# Fitting a minibinder to an ArsR-type protein

The surface covered in this example belongs to an HTH arsR-type domain-containing protein. It is mostly helical, with a broad patch of leucine, methionine, alanine and aromatic side chains and some polar residues among them. A 77-residue minibinder lays two helices across it. All structures and binding outcomes here are computed predictions, and none has been measured experimentally.

Target sequence: MLDRAKFEDESELDEMAENAKLATDFLKALAHEARLMILCYLASGEKSVKELEDLLSLRQPTVSQQLARLRIEGFIDARRDGKMIYYSIADKRAKVMVEQIYEMFCKPNNGGC

Starting binder: SSKKEIVFEFFKALKDLGEVLLKNPKNFRKFFGGKEKDEKEAVRKFMKEALKEFADFFEKQGVSKKEFFELYKEFKS

Predicted complex (target, then binder):
């Protein structure tokens, strides 16, 4: 069975496929301008919707929409403090990747990123 | 899905991320260090460094670095 010989260790291929899918889905979440910027700002600490709207001044309509999507996908958590809702990065891989993007592009220039 | 198809979906997602960075680079200027003159070159450097990081990840998944970068060349062709 030549086709079965190609997949003789189907358990290893399934595991590789699952891990690669996690990495691919992570990149798909980052490959959206508003979502990437939200994650970049949250890397420094939790923020309210109002703080994110102020920081993303060029993105008028849908910060809440992107926050909802990031929360559904498990990338951020919400914490209620009275009437305020604060968001933070929940996915450790997302936090590390965003920090590495920052390190790759800001640190060599010692610039004011 | 074959090994090649799986890795190509990853390359496509990484390419899409690079395109987001290029689409509105002023939104990400603080992440590019401010002195990069060619935004396409900045994205290219990001892609190169990201590929190096993910080559290690895929090596742990049974895709040698040689195979990973050969697949990337094929994806780009």
């Amino acid at each position: 069975m030549l086709d079965r010989a190609k997949f003789e260790d189907e358990s290893e291929l399934d595991e590789m496929a699952e891990n690669a899918k996690l990495a691919t889905d992570f990149l798909k979440a980052l490959a959206h301008e508003a979502r990437l910027m939200i994650l970049c700002y949250l890397a420094s600490g939790e923020k309210s919707v109002k703080e994110l709207e102020d920081l993303l001044s060029l993105r008028q309509p849908t910060v809440s929409q992107q926050l909802a999507r990031l929360r559904i996908e498990g990338f951020i958590d919400a914490r209620r403090d009275g009437k305020m809702i604060y968001y933070s990065i929940a996915d450790k891989r997302a936090k590390v990747m965003v920090e590495q993007i920052y390190e790759m592009f800001c640190k060599p220039n010692n610039g004011g990123c | 899905s074959s090994k090649k198809e799986i890795v190509f979906e990853f390359f496509k997602a990484l390419k899409d991320l690079g395109e987001v960075l290029l689409k509105n680079p002023k939104n990400f200027r603080k992440f590019f260090g401010g002195k990069e003159k060619d935004e396409k070159e900045a994205v290219r450097k990001f892609m190169k460094e990201a590929l190096k990081e993910f080559a290690d990840f895929f090596e742990k998944q049974g895709v040698s670095k040689k195979e990973f970068f050969e697949l990337y060349k094929e994806f780009k062709s």

Each design is made from the best binder so far, called the incumbent, and is compared with it. Mutations are always in the binder.

## Helix 1 and its contacts

The first design combines Phe10 to Tyr with Asn27 to Phe. Phe10 rests on target Ala23 and Leu27, while Asn27 hydrogen-bonds to target Glu33 and touches Met37. Benchmarked against the incumbent, the variant ranks lower for predicted binding and is dropped. Tyr10 keeps only target Leu27, and Phe27 trades the hydrogen bond for packing against target Met37, Tyr41 and Leu56. Either a hydroxyl in a nonpolar site or the missing hydrogen bond could be responsible.

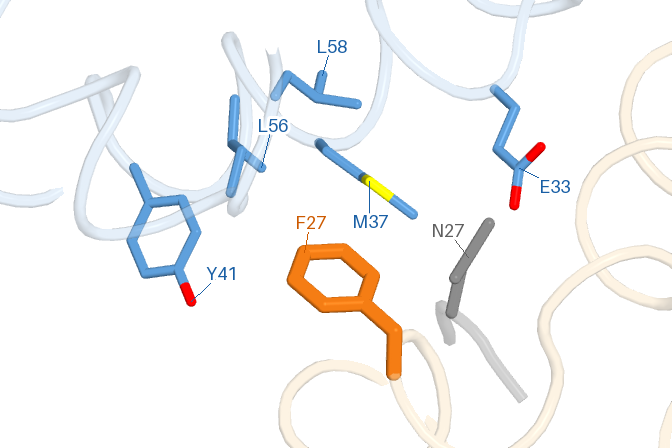
Asn27 to Phe, with the old side chain in gray, the new one in orange, and target Glu33, Met37, Tyr41, Leu56 and Leu58 in blue. Each close-up shows one of several predicted models, with close polar atoms joined by dashes; the description keeps to bonds found in a majority of the models.

Asn27 to His alters the same neighbor of target Glu33 and Met37, this time alone. The mutation leaves predicted affinity about as it is, and Asn stays. His27 leans on target Glu33 without a hydrogen bond, which suggests that this bond is dispensable.

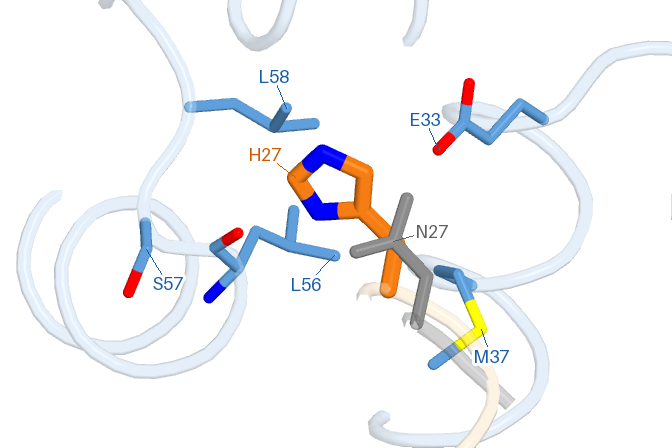
Asn27 to His beside target Glu33, Met37 and Leu56.

Ile6 to Phe comes paired with Ala13 to Trp. Ile6 lies against target Met16 and Ala17, and Ala13 against target Leu27. The model reports severely impaired binding, so neither is kept. It cannot place the binder reliably, leaving no new contacts to inspect. Both mutations add bulk, so crowding is plausible, but this pair cannot show where.

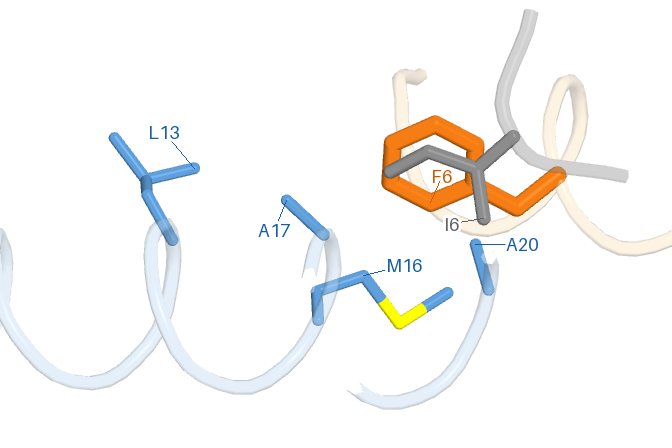
Ile6 to Phe among target Leu13, Met16, Ala17 and Ala20.

## The nonpolar center and its polar rim

On helix 2, Phe46 to Leu replaces a ring that touches target Ile101. Set against the incumbent, this design ranks lower in predicted binding. Leu46 reaches target Ile101, Met104 and Phe105, but binder Phe28 loses target Met37. The ring may support the surrounding packing in a way that leucine cannot, even with a longer list of neighbors.

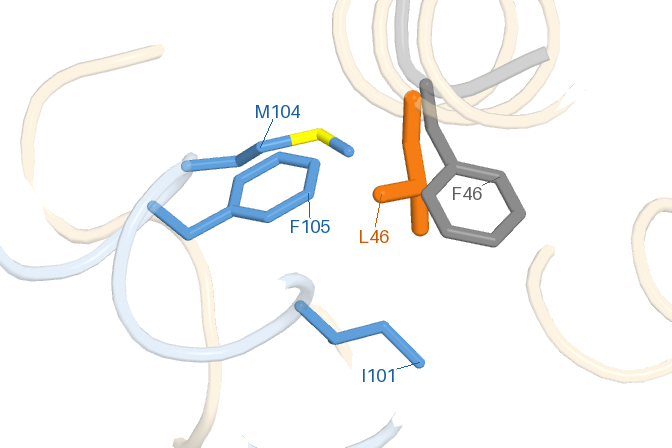
Phe46 to Leu near target Ile101, Met104 and Phe105.

Asn24 to Tyr changes a helix 1 residue that both touches and hydrogen-bonds to target Glu33. Expected affinity is essentially unchanged, and the incumbent stands. Tyr24 still meets target Glu33, though without the bond, and binder Val20 loses its contact with that glutamate. This polar interaction, too, appears replaceable.

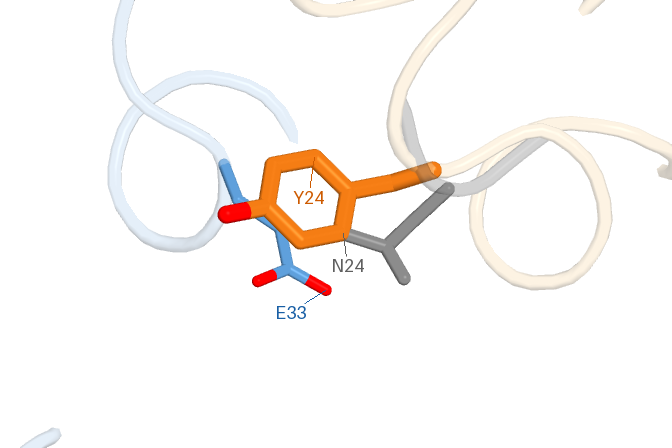
Asn24 to Tyr beside target Glu33.

Ala13 to Trp now appears alone, exchanging the methyl group that faces target Leu27 for an indole. Modelled binding is drastically impaired, and no dependable arrangement of the complex emerges. The likely reason is that helix 1 runs too close to the target here to admit a large ring. This mutation is enough to account for the earlier result with Ile6 to Phe, whose own effect remains unknown.

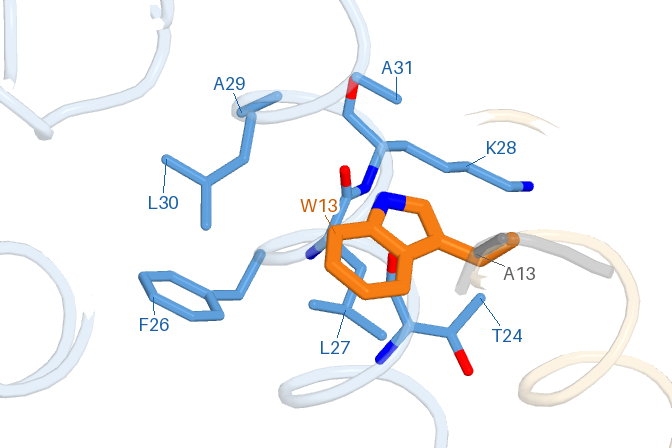
Ala13 to Trp, laid onto the earlier design's pose, with target Thr24, Leu27, Lys28 and Ala31.

Glu53 to Leu removes a charge from helix 2, where the glutamate only grazes target Gln100. The variant ranks about level with the incumbent for predicted binding and is not adopted. Leu53 settles on target Met104 and binder Lys30 gains a hydrogen bond to target Tyr41, while binder Leu17 loses target Ala31. These changes may offset one another.

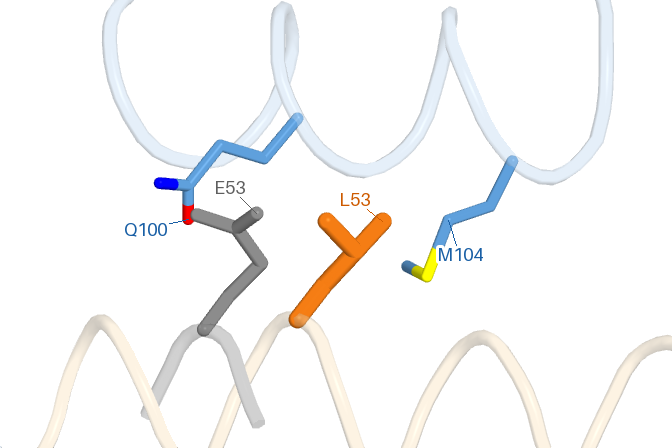
Glu53 to Leu with target Gln100 and Met104.

## Around target Met16, Leu27 and Ala31

Phe10 to Tyr returns, joined by Gln61 to Thr. Phe10 covers target Ala23 and Leu27, and Gln61 touches target Met16 and Asn19, hydrogen-bonding to the latter. The pair greatly weakens predicted affinity, and the binder's position becomes uncertain. The shorter, branched threonine may fail to reach target Asn19. Both designs containing Tyr10 have fallen behind, but neither isolates it.

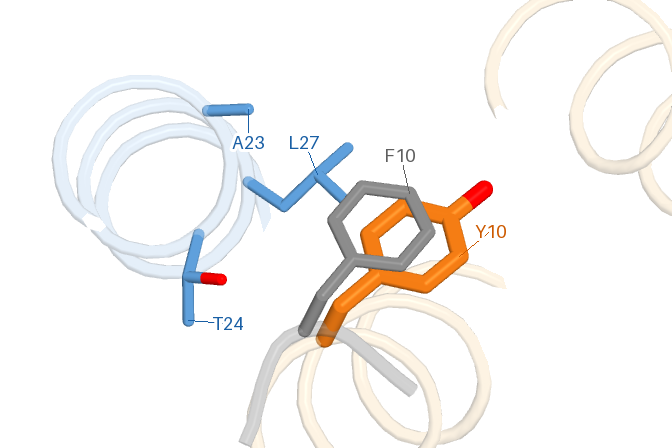
Phe10 to Tyr beside target Ala23, Thr24 and Leu27.

Glu9 to Asp shortens a helix 1 side chain that just brushes target Thr24. The model finds binding practically unaltered, so Glu remains. Asp9 makes the same marginal contact, and target Met16 gains binder Lys3 as a neighbor while losing binder Phe58. A peripheral mutation that preserves charge probably has little to disturb.

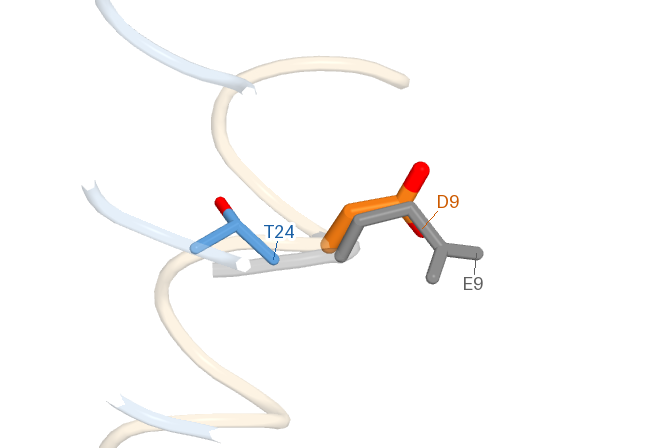
Glu9 to Asp near target Thr24.

The next design carries Leu14 to Phe and Leu17 to Arg. Leu14 contacts target Leu27, and Leu17 sits on target Leu30 and Ala31. Compared with the incumbent, it ranks far lower for predicted binding and yields no trustworthy placement. Burying a charge against nonpolar residues is usually costly, and the added ring could also crowd the helix, so neither mutation can be singled out.

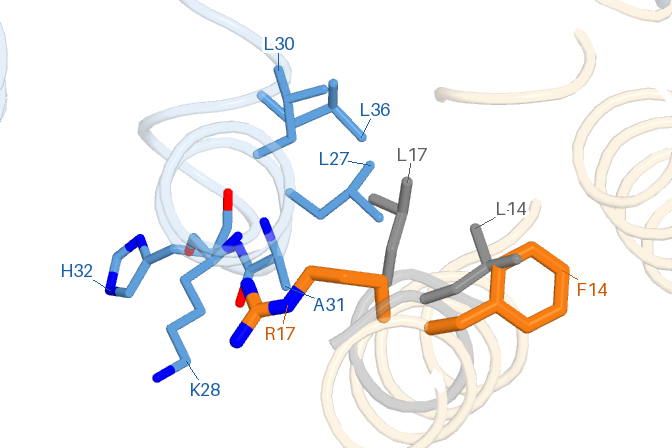
Leu17 to Arg and Leu14 to Phe, laid onto the earlier design's pose, with target Leu27, Leu30, Ala31 and Leu36.

Val20 to Asn puts an amide where valine meets target Ala31, His32 and Glu33. The mutation weakens computed affinity. Asn20 scarcely reaches target Ala31, and binder Leu17, Leu21 and Phe58 lose target Ala31, Leu36 and Met16, respectively. New contacts from binder Lys3, Glu53 and Phe57 evidently do not compensate. The nonpolar valine seems to help seat this stretch of helix 1.

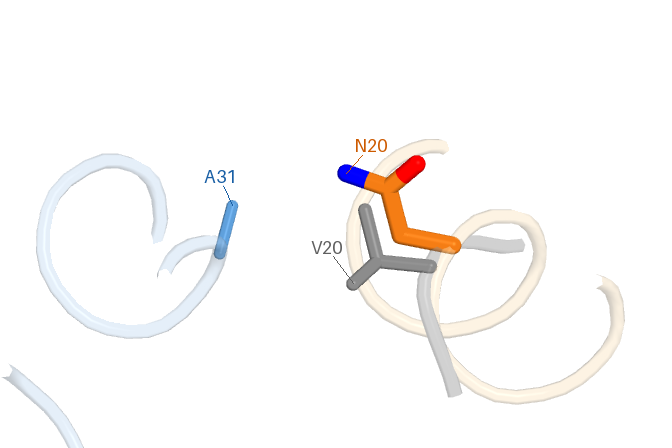
Val20 to Asn beside target Ala31, with the old binder laid onto the new pose.

## The binder's aromatic residues and their neighbors

Phe31 to Val is combined with Ala50 to Asp. Phe31 lies against target Cys40 and Tyr102, whereas Ala50, on helix 2, has no consistent target partner. The model predicts much poorer binding and cannot settle on a complex. Valine may leave a gap, or the new carboxylate may disturb the packing of the binder's own helices.

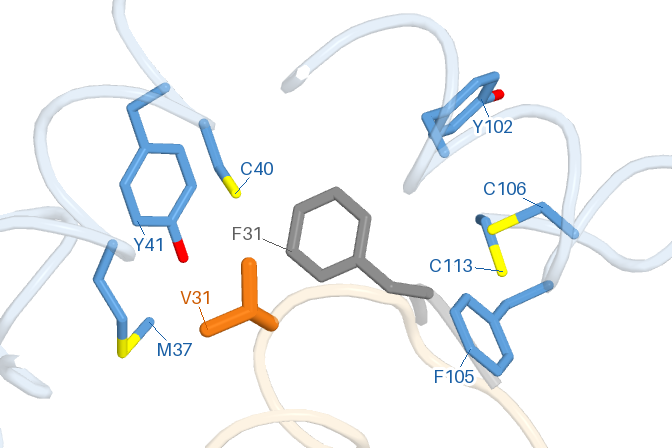
Phe31 to Val, laid onto the earlier design's pose, with target Met37, Cys40, Tyr41 and Tyr102.

Phe32 to His and Ala42 to Tyr both lie near target Phe105, which Phe32 packs against and Ala42 touches lightly. Against the incumbent, this design ranks lower for predicted binding. His32 holds no steady contact and Tyr42 remains marginal, although binder Leu21 and Phe31 now reach target Phe105. Loss of the contact between the two phenyl rings is a plausible cause, but the tyrosine may contribute.

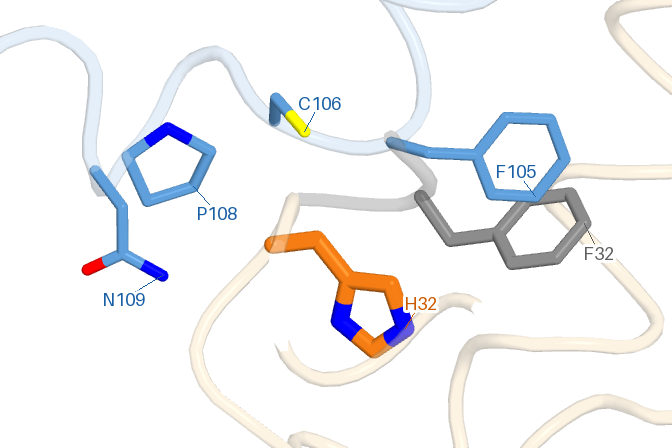
Phe32 to His near target Phe105 and Cys106, with the old binder laid onto the new pose.

Ala13 to Leu and Phe28 to Trp enlarge two helix 1 residues, the first facing target Leu27 and the second target Leu36 and Met37. Predicted affinity falls sharply, with no reliable bound structure. The result fits the idea that position 13 has little room, although Trp28 could be an obstacle too.

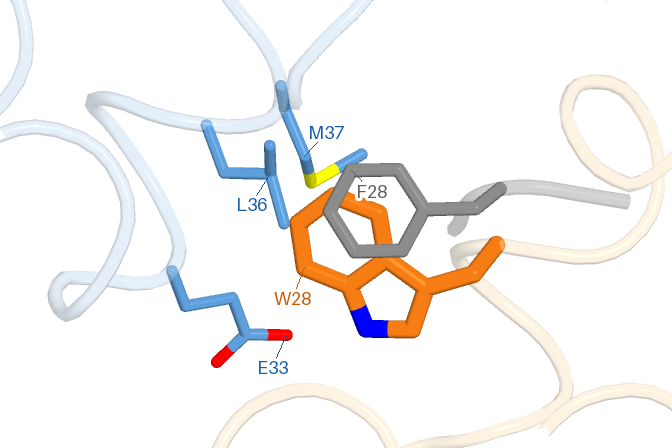
Phe28 to Trp with target Glu33, Leu36 and Met37.

Leu14 to Ile accompanies Glu49 to His. Leu14 touches target Leu27, and Glu49 lies along target Met104. In the model, binding is impaired. Ile14 retains its partner, while His49 makes no lasting target contact. Branching close to the backbone may suit position 14 less well, or histidine may fit poorly at 49; the contacts do not decide the matter.

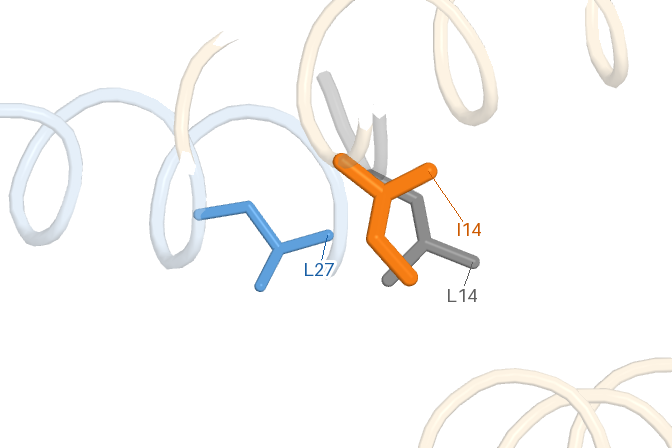
Leu14 to Ile against target Leu27.

Phe54 to Ile and Phe57 to Lys replace two rings on helix 2. Phe54 spans target Leu27 and Met97, and Phe57 covers target Asn19 and Ala23. The variant ranks far below the incumbent for predicted binding, and its position on the target is unresolved. Together the mutations probably remove too much nonpolar surface while bringing a charge to the patch. The starting binder is still the incumbent.

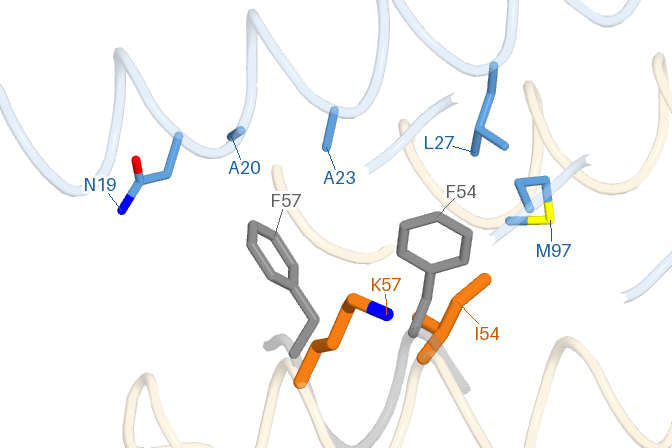
Phe57 to Lys and Phe54 to Ile with target Asn19, Ala23, Leu27 and Met97.

## Around target Phe105 and Cys40

Pro25 to Ser is paired with Glu49 to Lys. Pro25, in helix 1, has no regular target contact, and Glu49 rests on target Met104. The pair greatly improves predicted affinity, and this design becomes the incumbent. Ser25 and binder Leu21 now meet target Phe105. Lys49 only skims target Gln100, which gains a hydrogen bond from binder Glu53. Meanwhile, target Glu33 loses its contact with binder Val20 and its bond to binder Asn27.

Removing proline may free the backbone to close around target Phe105, and lysine may help orient binder Glu53, one turn away. Neither mutation is tested alone, so the credit belongs to the pair.

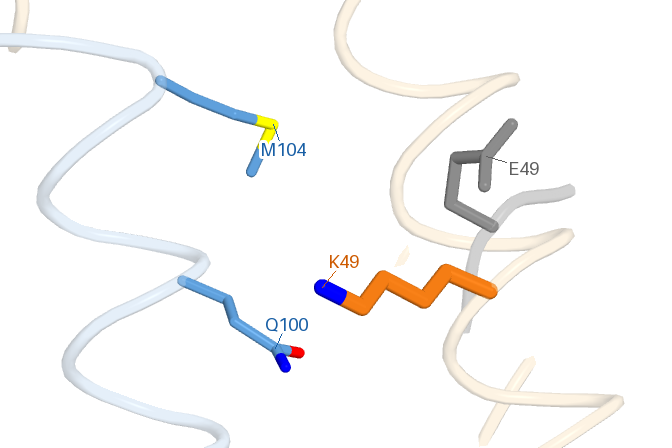
Glu49 to Lys near target Gln100 and Met104.

Phe31 to Ile is made with Ser25 and Lys49 in place. In this incumbent, Phe31 contacts target Met37, Tyr41 and Leu56. The model reports improved binding, and the mutation is carried forward. Ile31 fits against target Met37, Cys40 and Tyr41. Binder Leu17, Asn27 and Phe28 gain target Met97, Met37 and Cys40, respectively, while binder Leu21, Phe46 and Phe54 lose target Phe105, Ile101 and Met97.

A more compact hydrophobic side chain may let this end of helix 1 sit closer to target Cys40. The earlier design with valine here fared very differently, but valine is smaller still, came with Asp50, and was placed in the starting binder.

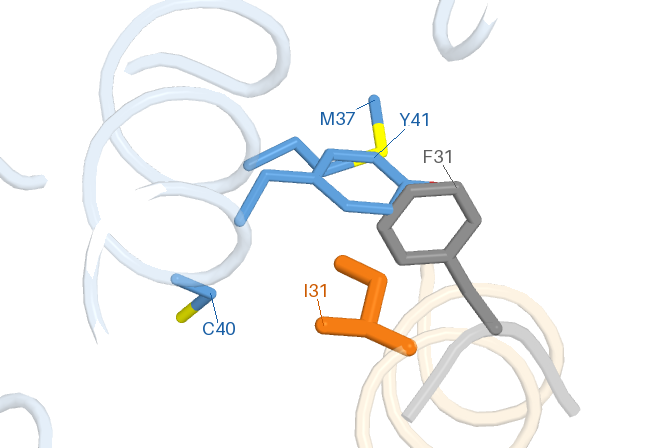
Phe31 to Ile with target Met37, Cys40 and Tyr41, the old binder laid onto the new pose.

## The interface as a whole

The best design overall carries Pro25 to Ser, Phe31 to Ile and Glu49 to Lys. It ranks far above the start for predicted binding, and its interface is modelled with confidence.

Final binder: SSKKEIVFEFFKALKDLGEVLLKNSKNFRKIFGGKEKDEKEAVRKFMKKALKEFADFFEKQGVSKKEFFELYKEFKS

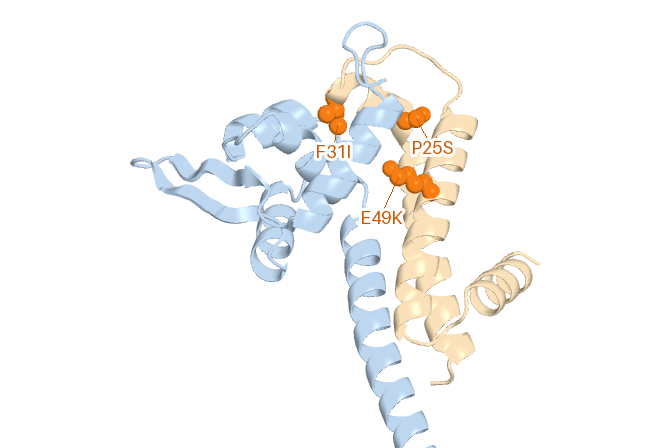
The final complex, with the target in pale blue, the binder in pale orange, and side chains that differ from the start as orange spheres.

The predictions favor a closely fitted nonpolar face on helix 1. Binder Phe10, Ala13 and Leu14 surround target Leu27, with a small side chain preferred at 13, and binder Leu17 and Val20 cover target Ala31. Farther along, binder Phe28 and the compact Ile31 meet target Met37 and Cys40. Target Phe105 is held by binder Ser25, Phe28, Phe32 and their neighbors, with a backbone hydrogen bond to binder Gly34.

On helix 2, the predictions favor keeping Phe46 by target Met97 and Met104, retaining the Phe54 and Phe57 pair, and using Lys49 together with Ser25. Binder Gln61 keeps its hydrogen bond to target Asn19. Binder positions 9, 24, 27 and 53 each tolerate the replacement tried, without a predicted gain. The clearest things to avoid are a bulky ring at 13, a polar amide at 20 and leucine at 46. On the less direct evidence of paired mutations, the predictions also disfavor adding charge or bulk within the nonpolar face.